# Fitting a minibinder to the strands and loops of an acetyltransferase-like enzyme

This site poses a mixed chemical problem: its exposed backbone needs hydrogen-bond partners, while the hydrophobic side chains beside it need cover from water. It belongs to an acetyltransferase-like isoleucine patch superfamily enzyme from Micrococcales, and the sequence shown may be one domain of that protein.

Target: MTVGQFCSFAYGTRIVLGGEHQADFVSTYRFPSYPPFKEASGELAHRPTVTGGDVTIGNDVWIGHGSLILSGVSLGDGVIVGAGSVVRQNAPPYAVVVGNPARVSGFRFAPEQIEALLRIKWWDWSEDRLVAAMPQLVSDDIQGFIDAHDREG

Starting 79-residue minibinder: HEDEPITLVARDEQGREVEVEITLRDIRNLLRVVRNMPPDPRDPEARRPEDYSIEVEINGRRVTATMRDLRRALRRAAQ

A model of the two together, with the target as the first chain:
């Protein structure tokens, strides 16, 4: 699991880091994991659990109250997960995802603004630069922020 | 090695102490998650940052890990 900078996680957030079952086996039960079947399993008892892969959470991600993030999910930079969501699929940068299963309900900004923010990468700035830019970071003037910083590099 | 399994001591859904295997990488990243969580408003005992917690399902086991639990696992891994 990896988590970027400046994320906000509401209480009740749950993260799954493995332990998935084999839906294509005769049984989904993990017989090799439990007595008496563990003792009878030999090398089967040492098999790794199935996982959907690592969980990757980008920068400036906001996860709403009571949301569940499944294994193998990637959340792009600036993603919002609506409260009570079950995230089973990747979310592209700046998407708003909601529901069970969570679906993209919209994007925070226009496509060209998202591209500019991903070039700017303000989450990688020095502390001094972040402090100086804080009035812009905590404003609704997205285009003014982009105009000031996209050309600076 | 950050992919090396280490033991996290946490609590199950019944409040019982349990041990689960996790990686050093996952412990560090869970600490980043917990640092950015508000306390549970329904838990009157969660008054300090060290008592902030997250629910995690690790290898089919649902556990609640506090910041204190995660820091303790890091200290044990450094020894």
């Amino acid at each position: 699991m990896t988590v970027g900078q400046f994320c906000s996680f509401a209480y009740g957030t749950r993260i799954v880091l493995g332990g998935e079952h084999q839906a294509d086996f005769v049984s989904t039960y993990r017989f090799p994991s439990y007595p008496p079947f563990k003792e009878a399993s030999g090398e089967l008892a040492h098999r790794p659990t199935v996982t959907g892969g690592d969980v990757t959470i980008g920068n400036d991600v906001w996860i709403g109250h009571g949301s569940l993030i499944l294994s193998g999910v990637s959340l792009g930079d600036g993603v919002i997960v609506g409260a009570g969501s079950v995230v089973r699929q990747n979310a592209p940068p700046y998407a708003v995802v909601v529901g069970n299963p969570a679906r993209v309900s919209g994007f925070r900004f226009a496509p060209e603004q998202i591209e500019a923010l991903l070039r700017i990468k303000w989450w990688d700035w020095s502390e001094d630069r972040l402090v100086a830019a804080m009035p812009q970071l905590v404003s609704d003037d997205i285009q003014g922020f982009i105009d000031a910083h996209d050309r600076e590099g | 090695h950050e992919d090396e399994p280490i033991t996290l001591v946490a609590r199950d859904e019944q409040g019982r102490e349990v041990e689960v295997e996790i990686t050093l990488r996952d412990i560090r990243n869970l600490l980043r998650v917990v640092r950015n969580m508000p306390p549970d408003p329904r838990d009157p005992e969660a008054r300090r940052p060290e008592d902030y917690s997250i629910e995690v399902e690790i290898n089919g086991r649902r556990v609640t890990a506090t910041m204190r639990d995660l820091r303790r696992a890091l200290r044990r891994a450094a020894q």

The structures and binding outcomes here were all predictions, with no laboratory measurements behind them.

At the start, the binder's first helix lay against the target's N-terminal segment, the following loop reached target Phe9 and Tyr11, and the third strand paired with target Ile15 and Leu17. Each variant was made from the running best, initially the starting design.

## The helix and the paired strand

The first variant combined N29F and N36M in the helix with P41F in the loop. Binder Asn29 had hydrogen-bonded to the backbone of target Met1 and Val3, Asn36 had grazed target Cys7 through Phe9, and Pro41 had rested on target Tyr11. The predicted verdict on binding: greatly worsened. No reliable pose emerged, and the changes were dropped. Phenylalanine cannot supply asparagine's side-chain hydrogen bonds, a possible cause, though any of the three changes could have contributed.

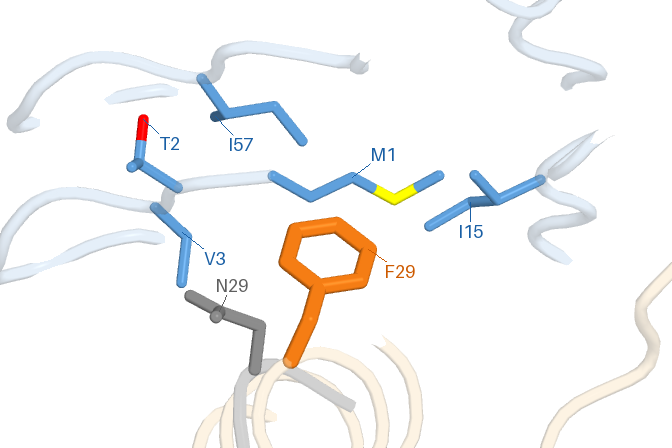
N29F is shown near target Met1, Thr2 and Val3, with the old side chain gray, the new one orange and the target's residues blue. Only one of the repeated predictions is pictured each time, with dashes for its possible hydrogen bonds; the text counts only contacts that most of the models share.

E55D shortened an acidic side chain in the third strand, where Glu55 had lain against target Arg14 and shared a backbone hydrogen bond with target Ile15. As for binding, it was predicted to be unaffected, and the running best stood. Asp55 kept both contacts, suggesting that glutamate's extra reach mattered little here.

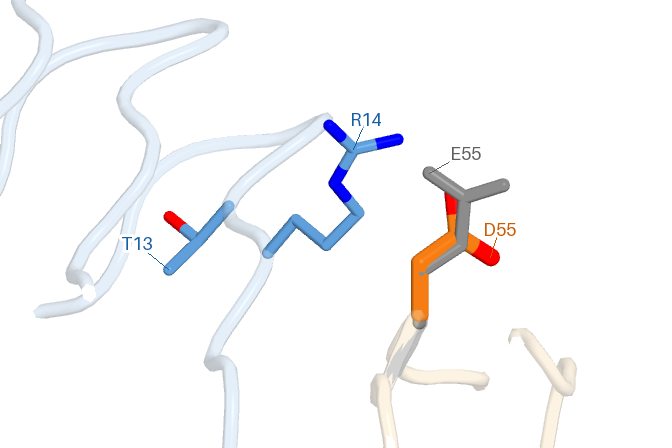
E55D is shown beside target Thr13 and Arg14.

N36H and M37G altered the junction of helix and loop, where binder Asn36 had skimmed target Cys7 through Phe9 and Met37 had leaned on that phenylalanine. In this part of the binder, the pair disfavored predicted binding and was discarded. The complex could not be modelled with confidence. Glycine may have removed useful packing or loosened the helix end, but its effect was not separated from histidine's.

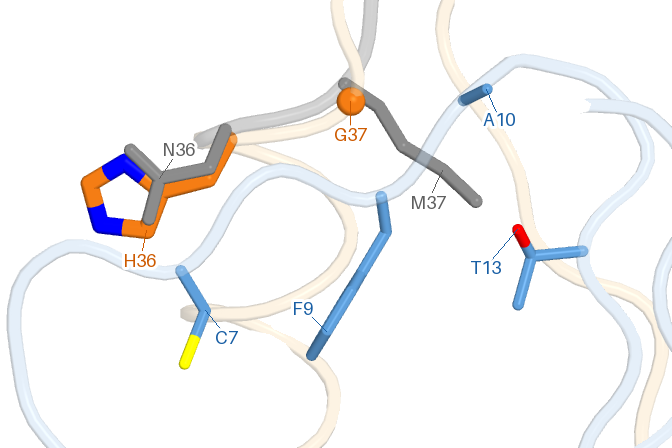
N36H and M37G are shown with target Cys7, Phe9, Ala10 and Thr13.

N29Q lengthened the binder amide that bonded to target Met1 and Val3, while V56I enlarged a strand residue touching target Leu17. The modelled interface was plausibly as stable as before, so neither was kept. Gln29 retained only the Val3 hydrogen bond, and Ile56 still met Leu17. Binder Ile58 and Asn59 gained contacts with target Leu17 and Gly18, respectively, while binder Asp26 left Leu17. Gains and losses may have cancelled.

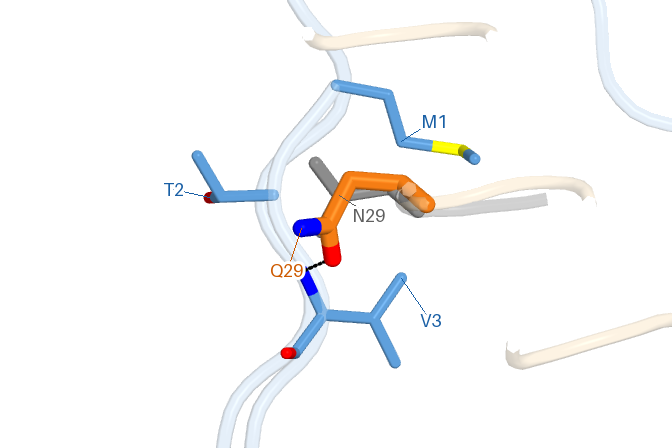
N29Q is shown against target Met1, Thr2 and Val3.

D26Y replaced a helix aspartate that hydrogen-bonded to the backbone of target Met1, touched target Leu17 and sat near the like charge of target Asp54. Predicted binding by this variant trailed far behind that of the running best, which stayed in place. No dependable pose was found. Any relief of charge repulsion was perhaps outweighed by losing a compact hydrogen-bond acceptor or by the ring's bulk.

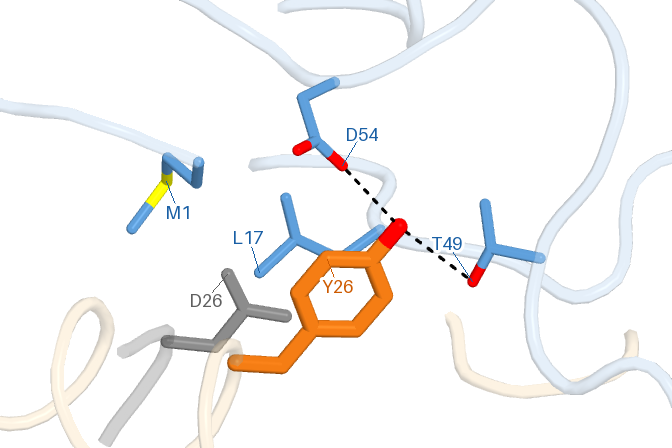
D26Y is shown among target Met1, Leu17, Thr49 and Asp54.

## The periphery, the helix and the adjoining loop

P5I in the first strand and R47Q in a loop changed binder residues that had no consistent contact with the target. Carrying both, the binder was predicted to bind better and became the running best. Neither new residue engaged the target, although binder Met37 gained packing against target Tyr11. Isoleucine generally suits a strand better than proline, so an effect through the fold was possible, but neither change was tested alone.

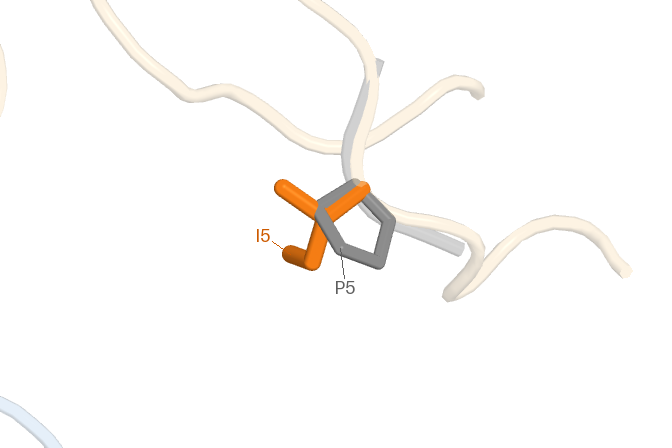
P5I is shown with no target residue near enough to be drawn.

D26V and E55Q removed two negative charges from the binder. Asp26 had bonded to the backbone of target Met1, and Glu55 had contacted target Arg14 and Ile15. The computed verdict was that binding worsened, and the pair was set aside. Gln55 preserved the strand contacts, but Val26 only brushed target Met1 and Leu17, and packing shifted around the binder's loop. Loss of the Asp26 hydrogen bond would fit this result and D26Y, although neutralizing position 55 could also have mattered.

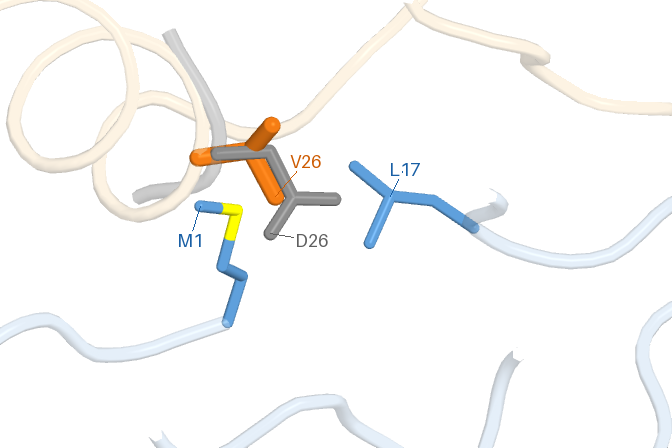
D26V is shown near target Met1 and Leu17.

P38E replaced a loop proline that had made only glancing contact with target Phe9 and Tyr11. With this change, predicted binding improved, and the variant became the running best. Glu38 formed a backbone hydrogen bond with target Phe9 and packed against Ala10. Binder Asn36 and Ile54 gained packing, while Met37 lost some. Proline lacks a backbone NH and restricts chain geometry, so the benefit plausibly came from freeing the backbone more than from adding charge.

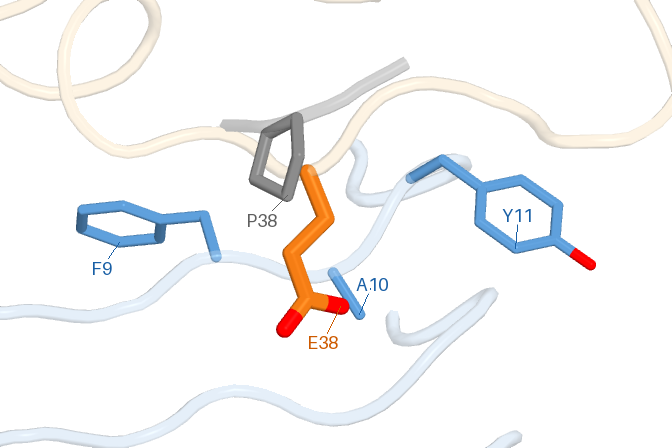
P38E is shown alongside target Phe9, Ala10 and Tyr11.

N29F and R32Y put two aromatic rings on the helix. Asn29 had hydrogen-bonded to the backbone of target Met1 and Val3, and Arg32 to that of target Val3 and Gly4. Within the binding region, these changes strongly disfavored predicted binding and were dropped. The binder could not be placed reliably. Both variants containing N29F had now fared badly, consistent with a need for polar partners along this backbone, though neither isolated that change.

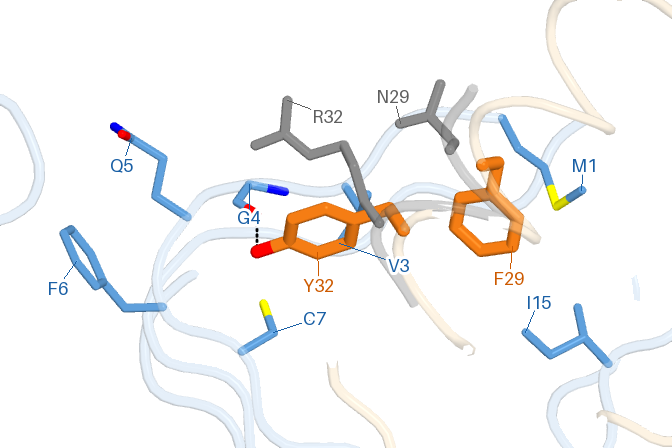
N29F and R32Y are shown with target Met1, Val3 through Cys7, and Ile15.

## The strands and the loops

The next variant combined E4R near the binder's N-terminus, I22T in the second strand and I54V in the third. Glu4 had no lasting target contact, Ile22 had grazed target Leu17, and Ile54 had packed against target Thr13. The modelled interface was plausibly more stable afterward, and all three were carried forward. Arg4 and Thr22 made no steady contact, and Val54 only skimmed target Thr13 and Ile15. The contacts did not explain the gain.

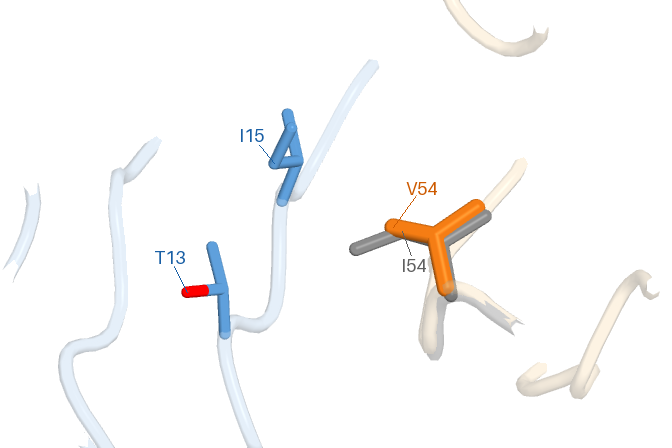
I54V is shown next to target Thr13 and Ile15.

E38L and D51N changed two loop residues. Glu38 had contacted target Phe9 and Ala10, whereas Asp51 had no regular partner on the target. Predicted binding by this variant surpassed that of the running best, which it replaced. Leu38 packed across target Ser8, Phe9 and Ala10 and made backbone hydrogen bonds with both Phe9 and Tyr11, while binder Met37 lost its Phe9 contact. Leucine's nonpolar bulk probably suited this patch, although D51N may have shared the credit.

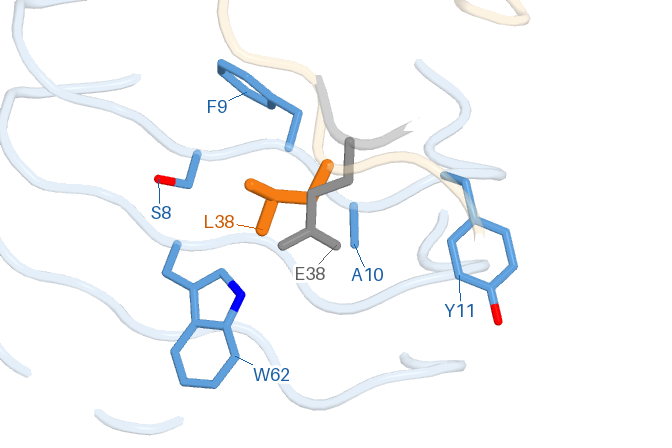
E38L is shown with target Ser8 through Tyr11 and Trp62.

E57L placed a leucine in the third strand, where Glu57 had paired with the backbone of target Ile15 and Leu17 and rested on Val16. Carrying E57L, the binder was expected to bind worse than the running best, so glutamate stayed. Leu57 kept all those contacts, leaving the decline unexplained by them. Glutamate's charge or its ease of hydration may have been useful here.

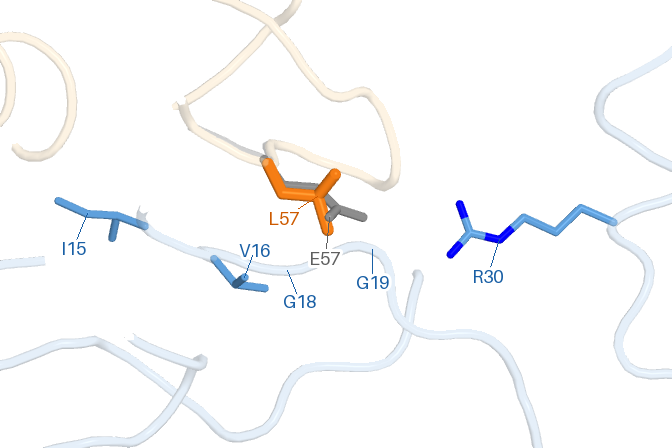
E57L is shown among target Ile15, Val16, Gly18, Gly19 and Arg30.

## The helix, the strand edge and the loop beside target Phe9

V34A trimmed a helix residue with no steady target contact, and E55D came with it. Glu55 by now formed a salt bridge with target Arg14 and backbone hydrogen bonds with target Thr13 and Ile15. The predicted verdict on binding: improved, making this the running best. Asp55 kept the Arg14 packing and Ile15 bond but lost the salt bridge and Thr13 bond. Binder Val33 reached target Ile15, and binder Asn59 gained a backbone bond with target Leu17, which binder Asp26 no longer touched. Since E55D alone had been neutral earlier, V34A or the altered background may have made the difference.

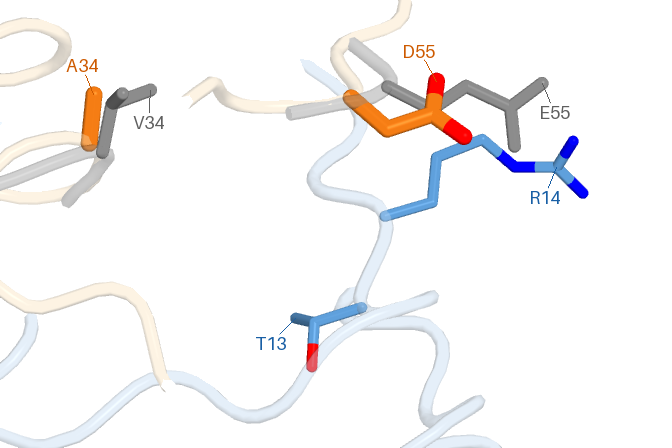
E55D and V34A are shown with target Thr13 and Arg14.

L30Y enlarged a helix residue resting on target Met1, and D55N neutralized the strand residue beside target Arg14. With this pair, predicted binding suffered greatly, and neither was retained. Tyr30 touched target Met1 and Leu17, and Asn55 added a hydrogen bond to the backbone of target Thr13. However, binder Val33 and Val56 lost their packing against target Ile15, and Asn59 lost its backbone bond. The ring may have wedged the surfaces apart, the lost charge may have mattered, or both.

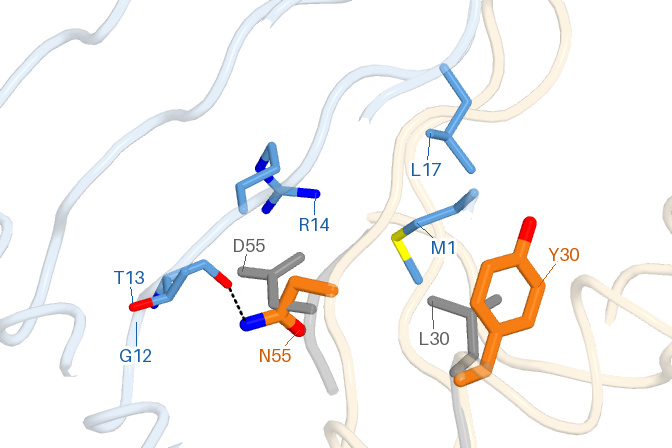
D55N and L30Y are shown near target Met1, Thr13, Arg14 and Leu17.

R25K exchanged one positive side chain for another on the helix, where Arg25 had lightly brushed target Met1 and Thr2. The change had a neutral influence on predicted binding and was not adopted. Lys25 made the same faint contacts, suggesting that this edge position did not depend on arginine's shape.

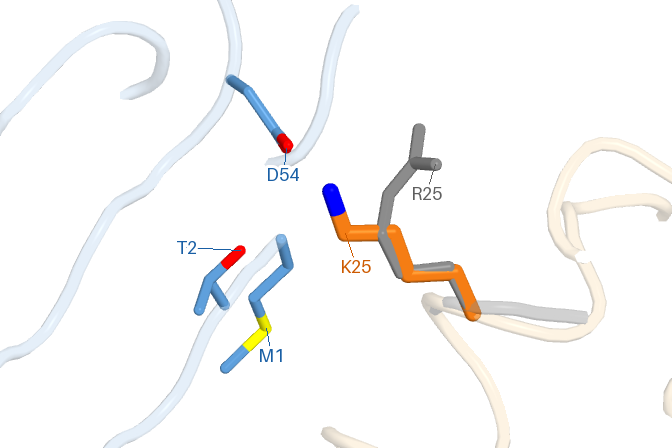
R25K is shown beside target Met1, Thr2 and Asp54.

L38A and P39R changed neighboring loop residues. Leu38 had covered target Ser8 through Ala10 and bonded to Phe9 and Tyr11, while Pro39 had scarcely reached target Tyr11. The modelled interface was plausibly less stable, and the running best stood. Ala38 kept only the Phe9 backbone bond and Ala10 packing, and Arg39 found no steady partner. Binder Met37 shifted from target Tyr11 to Phe9 and Thr13, and binder Arg32 lost packing on target Val3. Losing leucine's bulk was a likely cause, though P39R could also have disturbed the loop.

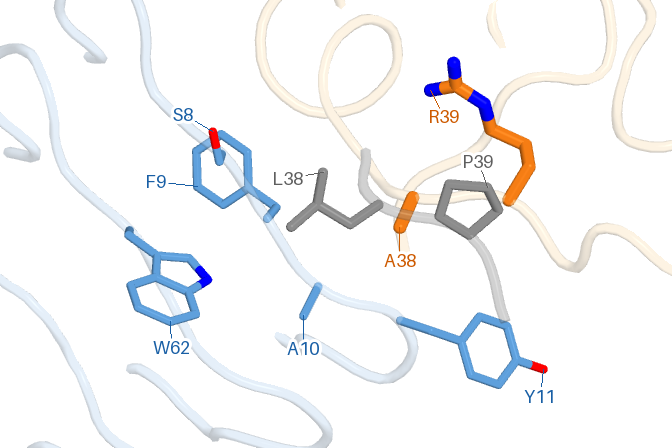
L38A and P39R are shown with target Ser8 through Tyr11 and Trp62.

## The whole interface

The best design was the variant that added V34A and E55D, and its predicted binding was far better than the starting design's. Altogether it carried E4R, P5I, I22T, V34A, P38L, R47Q, D51N, I54V and E55D.

Final design: HEDRIITLVARDEQGREVEVETTLRDIRNLLRVARNMLPDPRDPEAQRPENYSVDVEINGRRVTATMRDLRRALRRAAQ

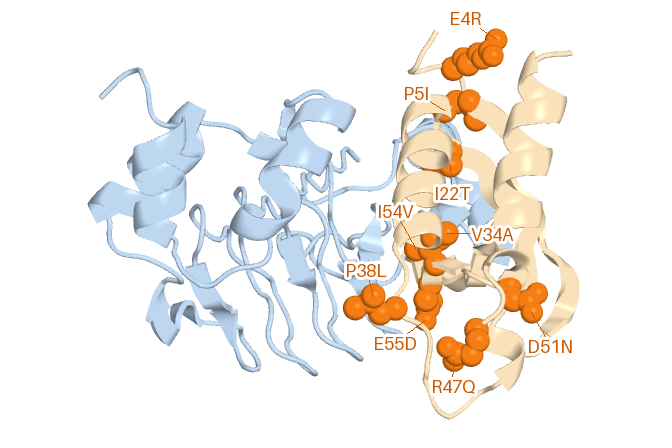
The final complex is shown with the target pale blue, the binder pale orange and the side chains that differ from the start as orange spheres.

Along the helix, the predictions favored polar side chains at binder Asp26, Asn29 and Arg32 to hydrogen-bond with the target's N-terminal backbone. They also favored keeping modest hydrophobic residues beside them, Leu30 against target Met1 and Val33 against target Phe9 and Ile15. In the loop, they favored leucine at position 38, combining an available backbone with packing across target Ser8 through Ala10, while binder Met37 and Asp40 met target Tyr11. Binder residues 55 through 59 did best paired with the backbone of target Ile15 and Leu17, with an acid at 55 beside target Arg14, a branched hydrophobic residue at 56 and glutamate at 57.

The predictions argued against proline at 38, leucine at 57 and aromatic rings on the helix face near the target's N-terminus. They also disfavored variants with glycine at 37, alanine at 38 or a neutral amide at 55, although those changes, like every added ring except Tyr26, were only tried alongside others.